Student: A proline sits in a loop of this target, just ahead of two glycines. How does a small helical binder fit around it? The target is a DUF1579 domain-containing protein from the Terrabacteria group, possibly just one domain of it.

Target sequence: MIGASAGALGIGAAALSPMTALAADSAGVVGTWDVQITDLSTPGGPATFEGVTTFAPGGVVVSMDSNGPSTGIGSWAKKPGHAFVGRFIQFGFDPQGTSKVVVSVSGKMSEEDSIAGTFTYKVYDLKGHVIFGDGNGTFTGKRFSAA

Starting minibinder, 77 residues: MKKKENDLQKWFSLLRGVDLTTEEQKILRELIQYLNEMEDVPREEAERIAREYLREKGVSEESIEIIVDAVLRYFFD

A model of the two together, with the target as the first chain:
């Protein structure tokens, strides 16, 4: 347990120091990614969507897609070799009822600016019944930097 | 892309509205994919093709009615 230089400390050191430079450079999987998603399980054949995914320090992932449910929020972990895994929940809203989508991802970063991987998902009603259990697909992404 | 109607919410709503077994859901998805590869199929012909497909798969007549209705709603509604 460290303390605490409270950085609010972070008086200049944190805010005006190498952390600013680090924020400008890629920091491994941590960061925001502009993602192309291919769902291989749609009934009319593969479908593509755009998305944005942020892997935050502390193991939080936030992900949105252009034609899907609500913003997904969940957890991620770094794996050896610049690989990563994650799981997040999205809600789909429909006049016939809300659905809960649990997405699992597995991927890898290359060259500090690209990711690629696979995902699976299951869709539930809010009573816990599985509406669709065979969701799957692939993704690729490019780092989306502040500058 | 033939229809640009790979709407996940439409698919999930379709599945929620019918009480199909896991096997029947797979058959429904396969049938939709089969029909999606065809061009300019009118509703009457799509219905006939769907019924024949399902009978060849050994689907019960009761389930055939449910699945055909779902397929037609997917493509035409």
């Amino acid at each position: 347990m460290i303390g605490a230089s409270a950085g609010a400390l972070g008086i200049g050191a944190a805010a005006l120091s190498p952390m600013t430079a680090l924020a400008a450079d890629s920091a491994g999987v941590v960061g925001t990614w502009d993602v192309q998603i291919t769902d291989l399980s749609t009934p009319g054949g593969p479908a593509t969507f755009e998305g944005v995914t942020t892997f935050a320090p502390g193991g939080v992932v936030v992900s949105m897609d252009s034609n899907g449910p609500s913003t997904g929020i969940g957890s991620w972990a770094k794996k050896p070799g610049h690989a990563f895994v994650g799981r997040f929940i999205q809600f789909g809203f429909d006049p016939q009822g809300t659905s809960k989508v649990v997405v699992s991802v597995s991927g890898k970063m290359s060259e500090e600016d690209s990711i690629a991987g696979t995902f699976t998902y299951k869709v539930y009603d809010l009573k816990g019944h599985v509406i669709f259990g065979d969701g799957n697909g692939t993704f690729t992404g490019k780092r989306f930097s502040a500058a | 892309m033939k229809k640009k109607e790979n709407d996940l919410q439409k698919w999930f709503s379709l599945l929620r509205g019918v009480d199909l077994t896991t096997e029947e859901q797979k058959i429904l998805r396969e049938l939709i994919q089969y029909l999606n590869e065809m061009e300019d199929v009118p509703r009457e012909e799509a219905e006939r093709i769907a019924r024949e497909y399902l009978r060849e798969k050994g689907v019960s007549e009761e389930s055939i009615e449910i699945i055909v209705d779902a397929v037609l709603r997917y493509f035409f509604d």

Tutor: Every structure and outcome here comes from computation, with no affinity measured. That proline is the target's P43, and the binder surrounds it with W11, R29, I32 and Y74. The binder's first helix also lays F12 and L15 on a hydrophobic patch formed by target Y121, V123, I131 and F132. Each candidate is compared with the reference, the best design so far, and every change is in the binder.

Student: What does F12W/N36F do?

Tutor: Predicted binding stays about level, so the start remains the reference. In helix 1, W12 keeps the phenylalanine's partners and adds target V101. In helix 2, F36 rests against target G44 where asparagine donated a hydrogen bond, and binder N6 loses its own bond to G44. Extra packing may offset the missing bonds.

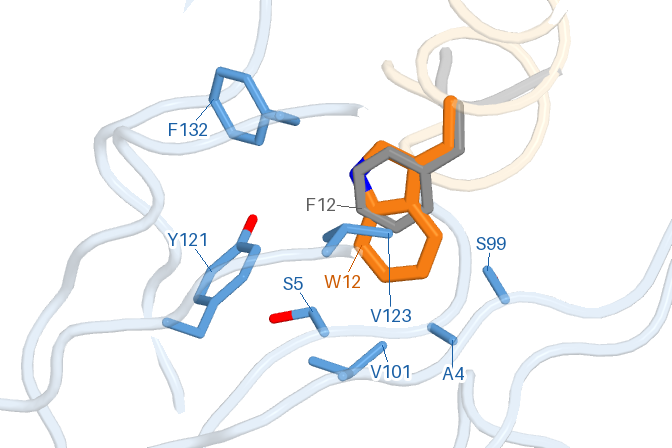
F12W is shown with the old side chain in gray, the new one in orange, and target residues including V101, Y121, V123 and F132 in blue. The close-ups each come from a single predicted structure, whose polar contacts are dashed; the text follows the consensus of the predictions, so the two can differ.

Student: And F12Y/I32W?

Tutor: That is a predicted loss, with no reliable bound arrangement to inspect. Tyrosine brings a hydroxyl to a largely hydrophobic patch, while tryptophan adds bulk where I32 meets target P43. Either could be responsible.

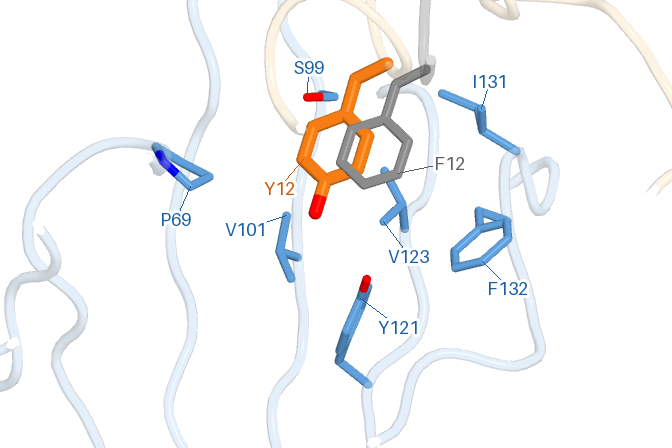
F12Y appears beside target Y121, V123 and F132.

Student: How does K4E/N6H/Q33A fare?

Tutor: It is expected to bind about as well, and is not kept. Binder position 4 makes no lasting contact either way. H6 gives up the asparagine's hydrogen bond to target G44 and lies against A47 and F49, while A33 touches target G44 in place of a backbone bond to P43. Those original bonds seem replaceable.

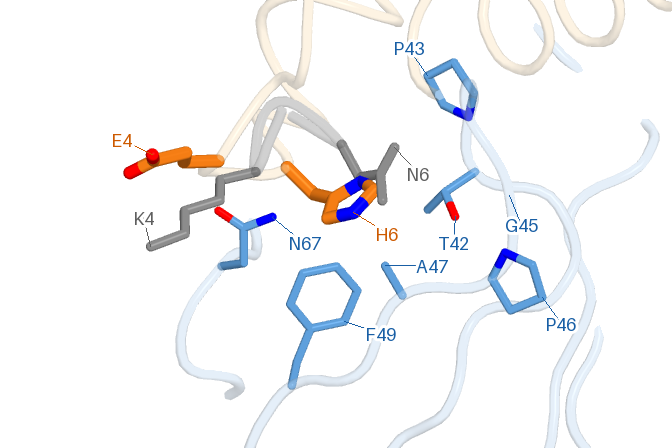
N6H and K4E are drawn with target T42, P43, A47 and F49.

Student: What about W11V/Q25M?

Tutor: This candidate is expected to be a weaker binder, and its placement is uncertain. In the reference, W11 leans on target P43 while Q25 only grazes target I131. Valine may be too short to reach the proline, though neither change is tested alone.

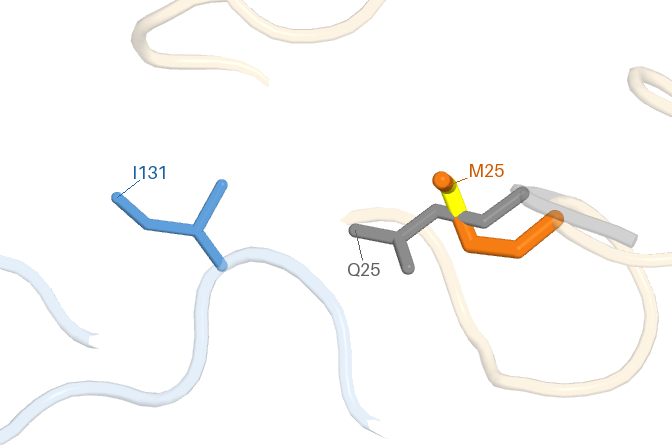
Q25M is overlaid on the reference's pose near target I131.

Student: Suppose the changes are N6V/L15W.

Tutor: They are predicted to diminish binding, and no convincing complex emerges. Valine's side chain cannot hydrogen-bond to target G44, and tryptophan may crowd target I131 and F132, where leucine fits. Since the N6H candidate also loses that bond, its absence alone is a poor explanation.

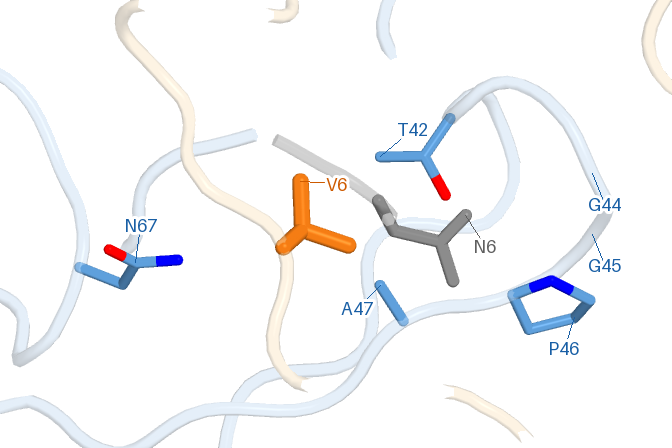
N6V is shown with target T42, G44 and A47.

Student: What comes of F12H/L15H/R16I?

Tutor: A predicted loss, without a dependable pose. The histidines make helix 1 more polar where it faces target F132, and isoleucine cannot reproduce arginine's hydrogen bonds to the backbone of target G97 and T98. Several supports probably go at once.

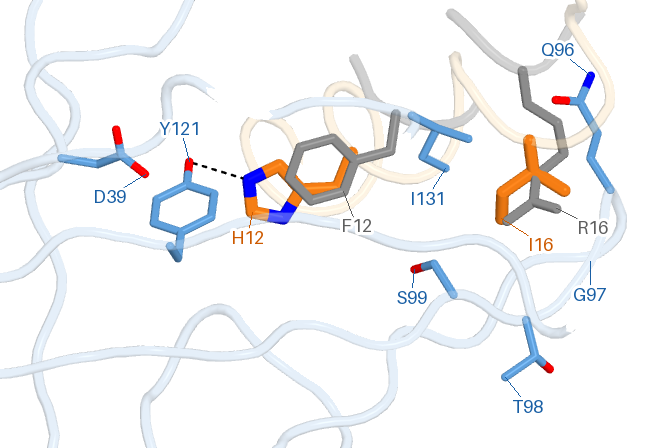
R16I and F12H appear with target G97, T98, Y121 and I131.

Student: And F12W/I32F?

Tutor: Binding is predicted to weaken, and the binder's position is unresolved. F12W is tolerated alongside N36F, so suspicion falls on I32F. A rigid ring may fit poorly in isoleucine's place against target P43, which would also suit the I32W result.

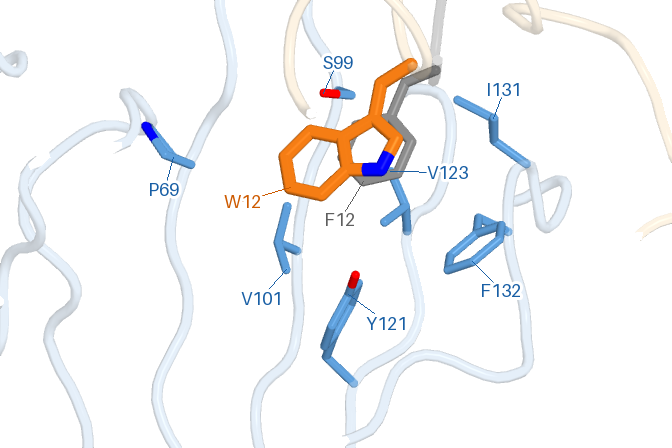
F12W is drawn among target V101, Y121, V123 and F132.

Student: Where does K26Q/R29N lead?

Tutor: To a predicted loss, with no trustworthy new contacts. Binder K26 has no stable partner on the target, but R29 lies against target P43. Asparagine lacks the long aliphatic stem with which arginine can cover a proline ring, and that may matter.

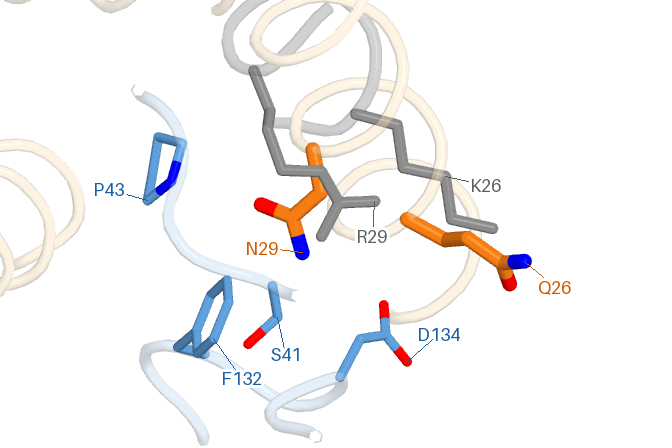
R29N and K26Q are shown with target S41, P43, F132 and D134.

Student: How about L8F/L15F/Y74F?

Tutor: This is expected to be a weaker binder, with no settled placement. In the reference, L8 meets target T42 and F49, L15 meets I131 and F132, and Y74 reaches P43 from helix 4. Phenylalanine keeps these positions hydrophobic, so altered shape or the missing hydroxyl could be the cause.

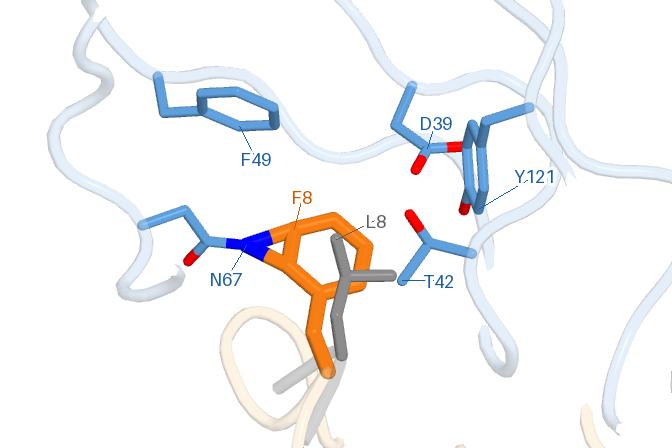
L8F appears near target T42, F49 and N67.

Student: What happens with R16E/Q25Y/I32L?

Tutor: The set is predicted to diminish binding and leaves the complex ill defined. Glutamate cannot donate the hydrogen bonds that R16 offers the backbone of target G97 and T98. That is a plausible cause, but the changes beside target I131 and P43 may contribute.

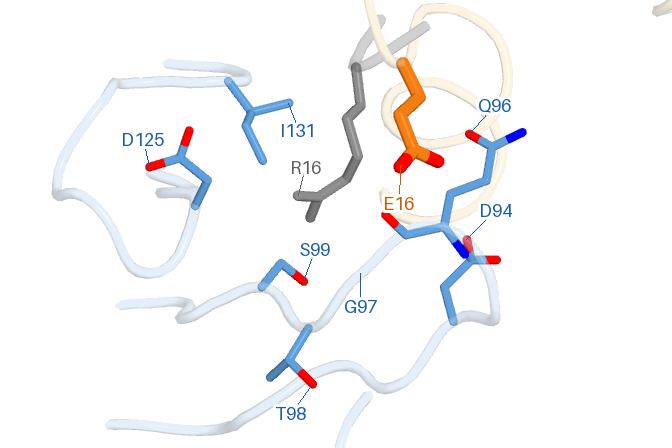
R16E is overlaid on the reference's pose beside target Q96, G97 and T98.

Student: And N6F/W11F/S63K?

Tutor: Another predicted loss, with too uncertain a structure to explain it. Binder S63 makes no steady contact, which points toward the other changes. F6 lacks the amide that bonds to target G44, and F11 offers target P43 a smaller ring.

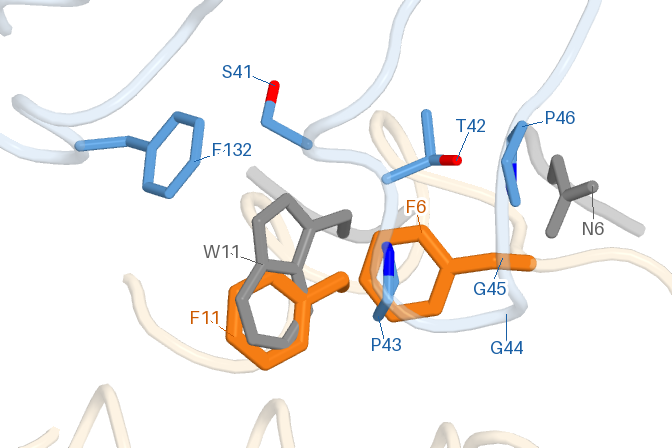
N6F and W11F are overlaid on the reference's pose with target T42, P43 and G44.

Student: What does Q9Y/F12W/R29L do?

Tutor: It brings a predicted gain and becomes the reference. Where Q9 only brushes the target, Y9 lies along G92, F93 and D94 and hydrogen-bonds to the F93 backbone. W12 sits on target S99, V101 and V123, leaving the phenylalanine's partners Y121 and F132. L29 covers target S41 and T42 as well as P43. Broader packing on both sides of the site probably helps, though no single change can take the credit.

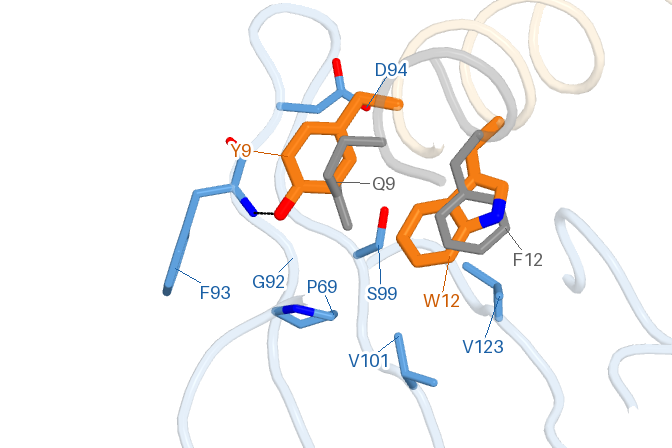
F12W and Q9Y are drawn with target G92, F93, D94, S99, V101 and V123.

Student: From there, how does N6Y/Q33N fare?

Tutor: It is predicted to boost binding, and both changes carry forward. In the binder's opening loop, Y6 trades asparagine's hydrogen bonds for packing against target T42, P43, A47 and F49. The shorter N33 bonds to the backbone of target G44 instead of T42. Elsewhere, binder Q25 gains contact with target F132 and a bond to G133, while binder S13 loses its bond to D94. The benefit may lie partly in this wider resettling.

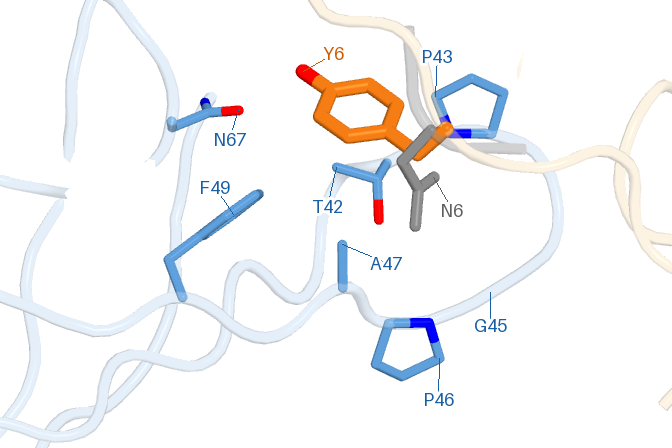
N6Y is shown with target T42, P43, A47 and F49.

Student: What about W11F/N36F?

Tutor: The predicted loss is large, so the reference stands. F11 still touches target P43 and adds F132, and F36 rests on target G44, which N36 hardly reaches. Yet binder Y6 loses target P43, L8 loses target N67, and Y9 loses its bond to target F93. The smaller ring at position 11 may shift how helix 1 sits.

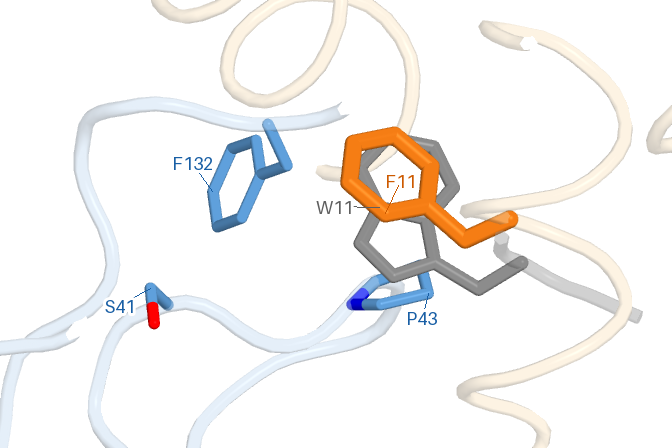
W11F appears beside target S41, P43 and F132.

Student: And E5K/N36F/A46V?

Tutor: This candidate is expected to be a stronger binder and becomes the reference. F36 again lies on target G44, where the absence of a side chain leaves backbone open to a flat ring. Binder positions 5 and 46 have no persistent target contact before or after, so the contacts leave their role unexplained. With N36F present in both candidates, W11F looks the likelier cause of the preceding loss.

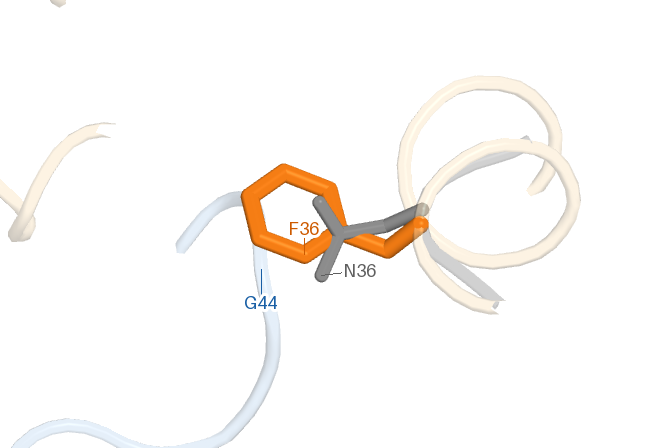
N36F is drawn next to target G44.

Student: What follows from L29N/I32E/F36N?

Tutor: A large predicted loss, with no credible docked arrangement. In the reference, these helix 2 residues form a hydrophobic cover over the target loop from S41 to G44. Polar replacements probably undo it, and glutamate may place an unpaired charge beside the proline.

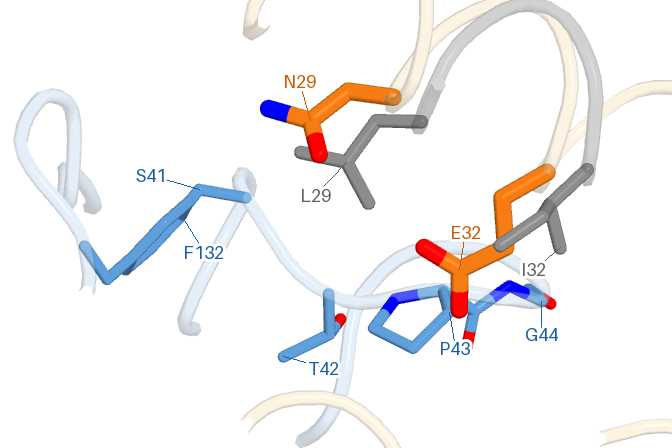
L29N and I32E are overlaid on the reference's pose with target S41, T42, P43 and G44.

Student: How does L8A/T22E/L29Q compare?

Tutor: It is expected to be a much weaker binder, and cannot be placed reliably. Alanine shortens the side chain that reaches target N67 and P69, glutamate adds charge where T22 meets target G133, and glutamine puts an amide in leucine's spot by target P43. Each could cost packing.

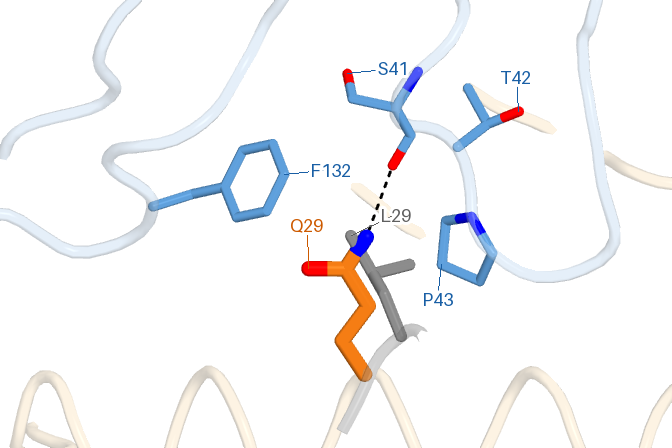
L29Q appears with target S41, T42, P43 and F132.

Student: And W12F/L29R/N33E?

Tutor: These are predicted to diminish binding sharply, leaving no clear pose. Binder positions 12 and 29 revert to their starting residues, presumably giving up packing on target V101 and T42. In this reference N33 bonds to the backbone of target G44 and G45, and glutamate cannot replace it as a donor.

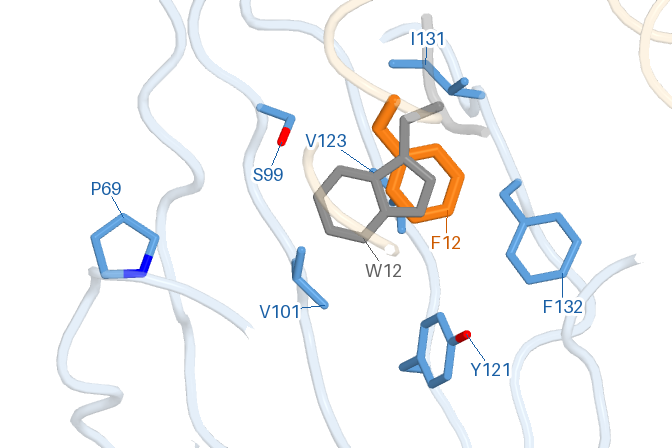
W12F is shown among target S99, V101, V123 and F132.

Student: What does Y6R/L15M give?

Tutor: A large predicted loss, with the bound geometry in doubt. Arginine replaces a ring resting on target T42, P43 and A47, and methionine puts a more flexible chain where leucine meets target F132. Their effects cannot be separated.

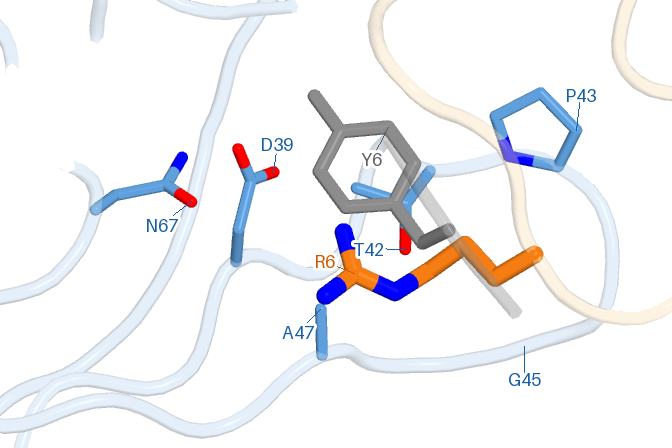
Y6R is drawn near target T42, P43 and A47.

Student: Which design comes out best overall?

Tutor: The one carrying E5K/N6Y/Q9Y/F12W/R29L/Q33N/N36F/A46V, which is expected to be a far stronger binder than the start and has a confidently modelled interface.

Its sequence: MKKKKYDLYKWWSLLRGVDLTTEEQKILLELINYLFEMEDVPREEVERIAREYLREKGVSEESIEIIVDAVLRYFFD

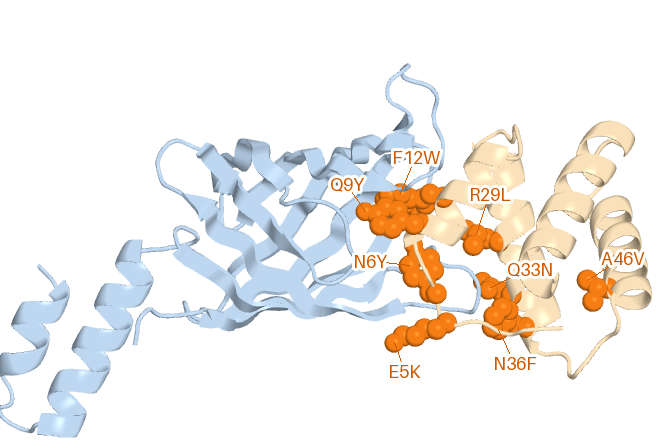
The whole final complex shows the target in pale blue and the binder in pale orange, with side chains that differ from the start as orange spheres.

Student: So what does this target want from a binder?

Tutor: The predictions favor a hydrophobic collar around the target's P43 loop, made of aromatic rings at binder positions 6, 11, 36 and 74 and aliphatic side chains at 29 and 32. Along helix 1, they favor tyrosine at 9 against target F93, tryptophan at 12 over target V101 and V123, and leucines at 8 and 15. The favored polar residues reach target backbone: binder R16 to G97 and T98, Q25 to I131 and G133, and N33 to G44 and G45.

They argue against shrinking binder W11, putting rings at 15 or 32, removing the donor at 16, or returning polar side chains to 29. Because the changes come in groups, each of these preferences remains an inference.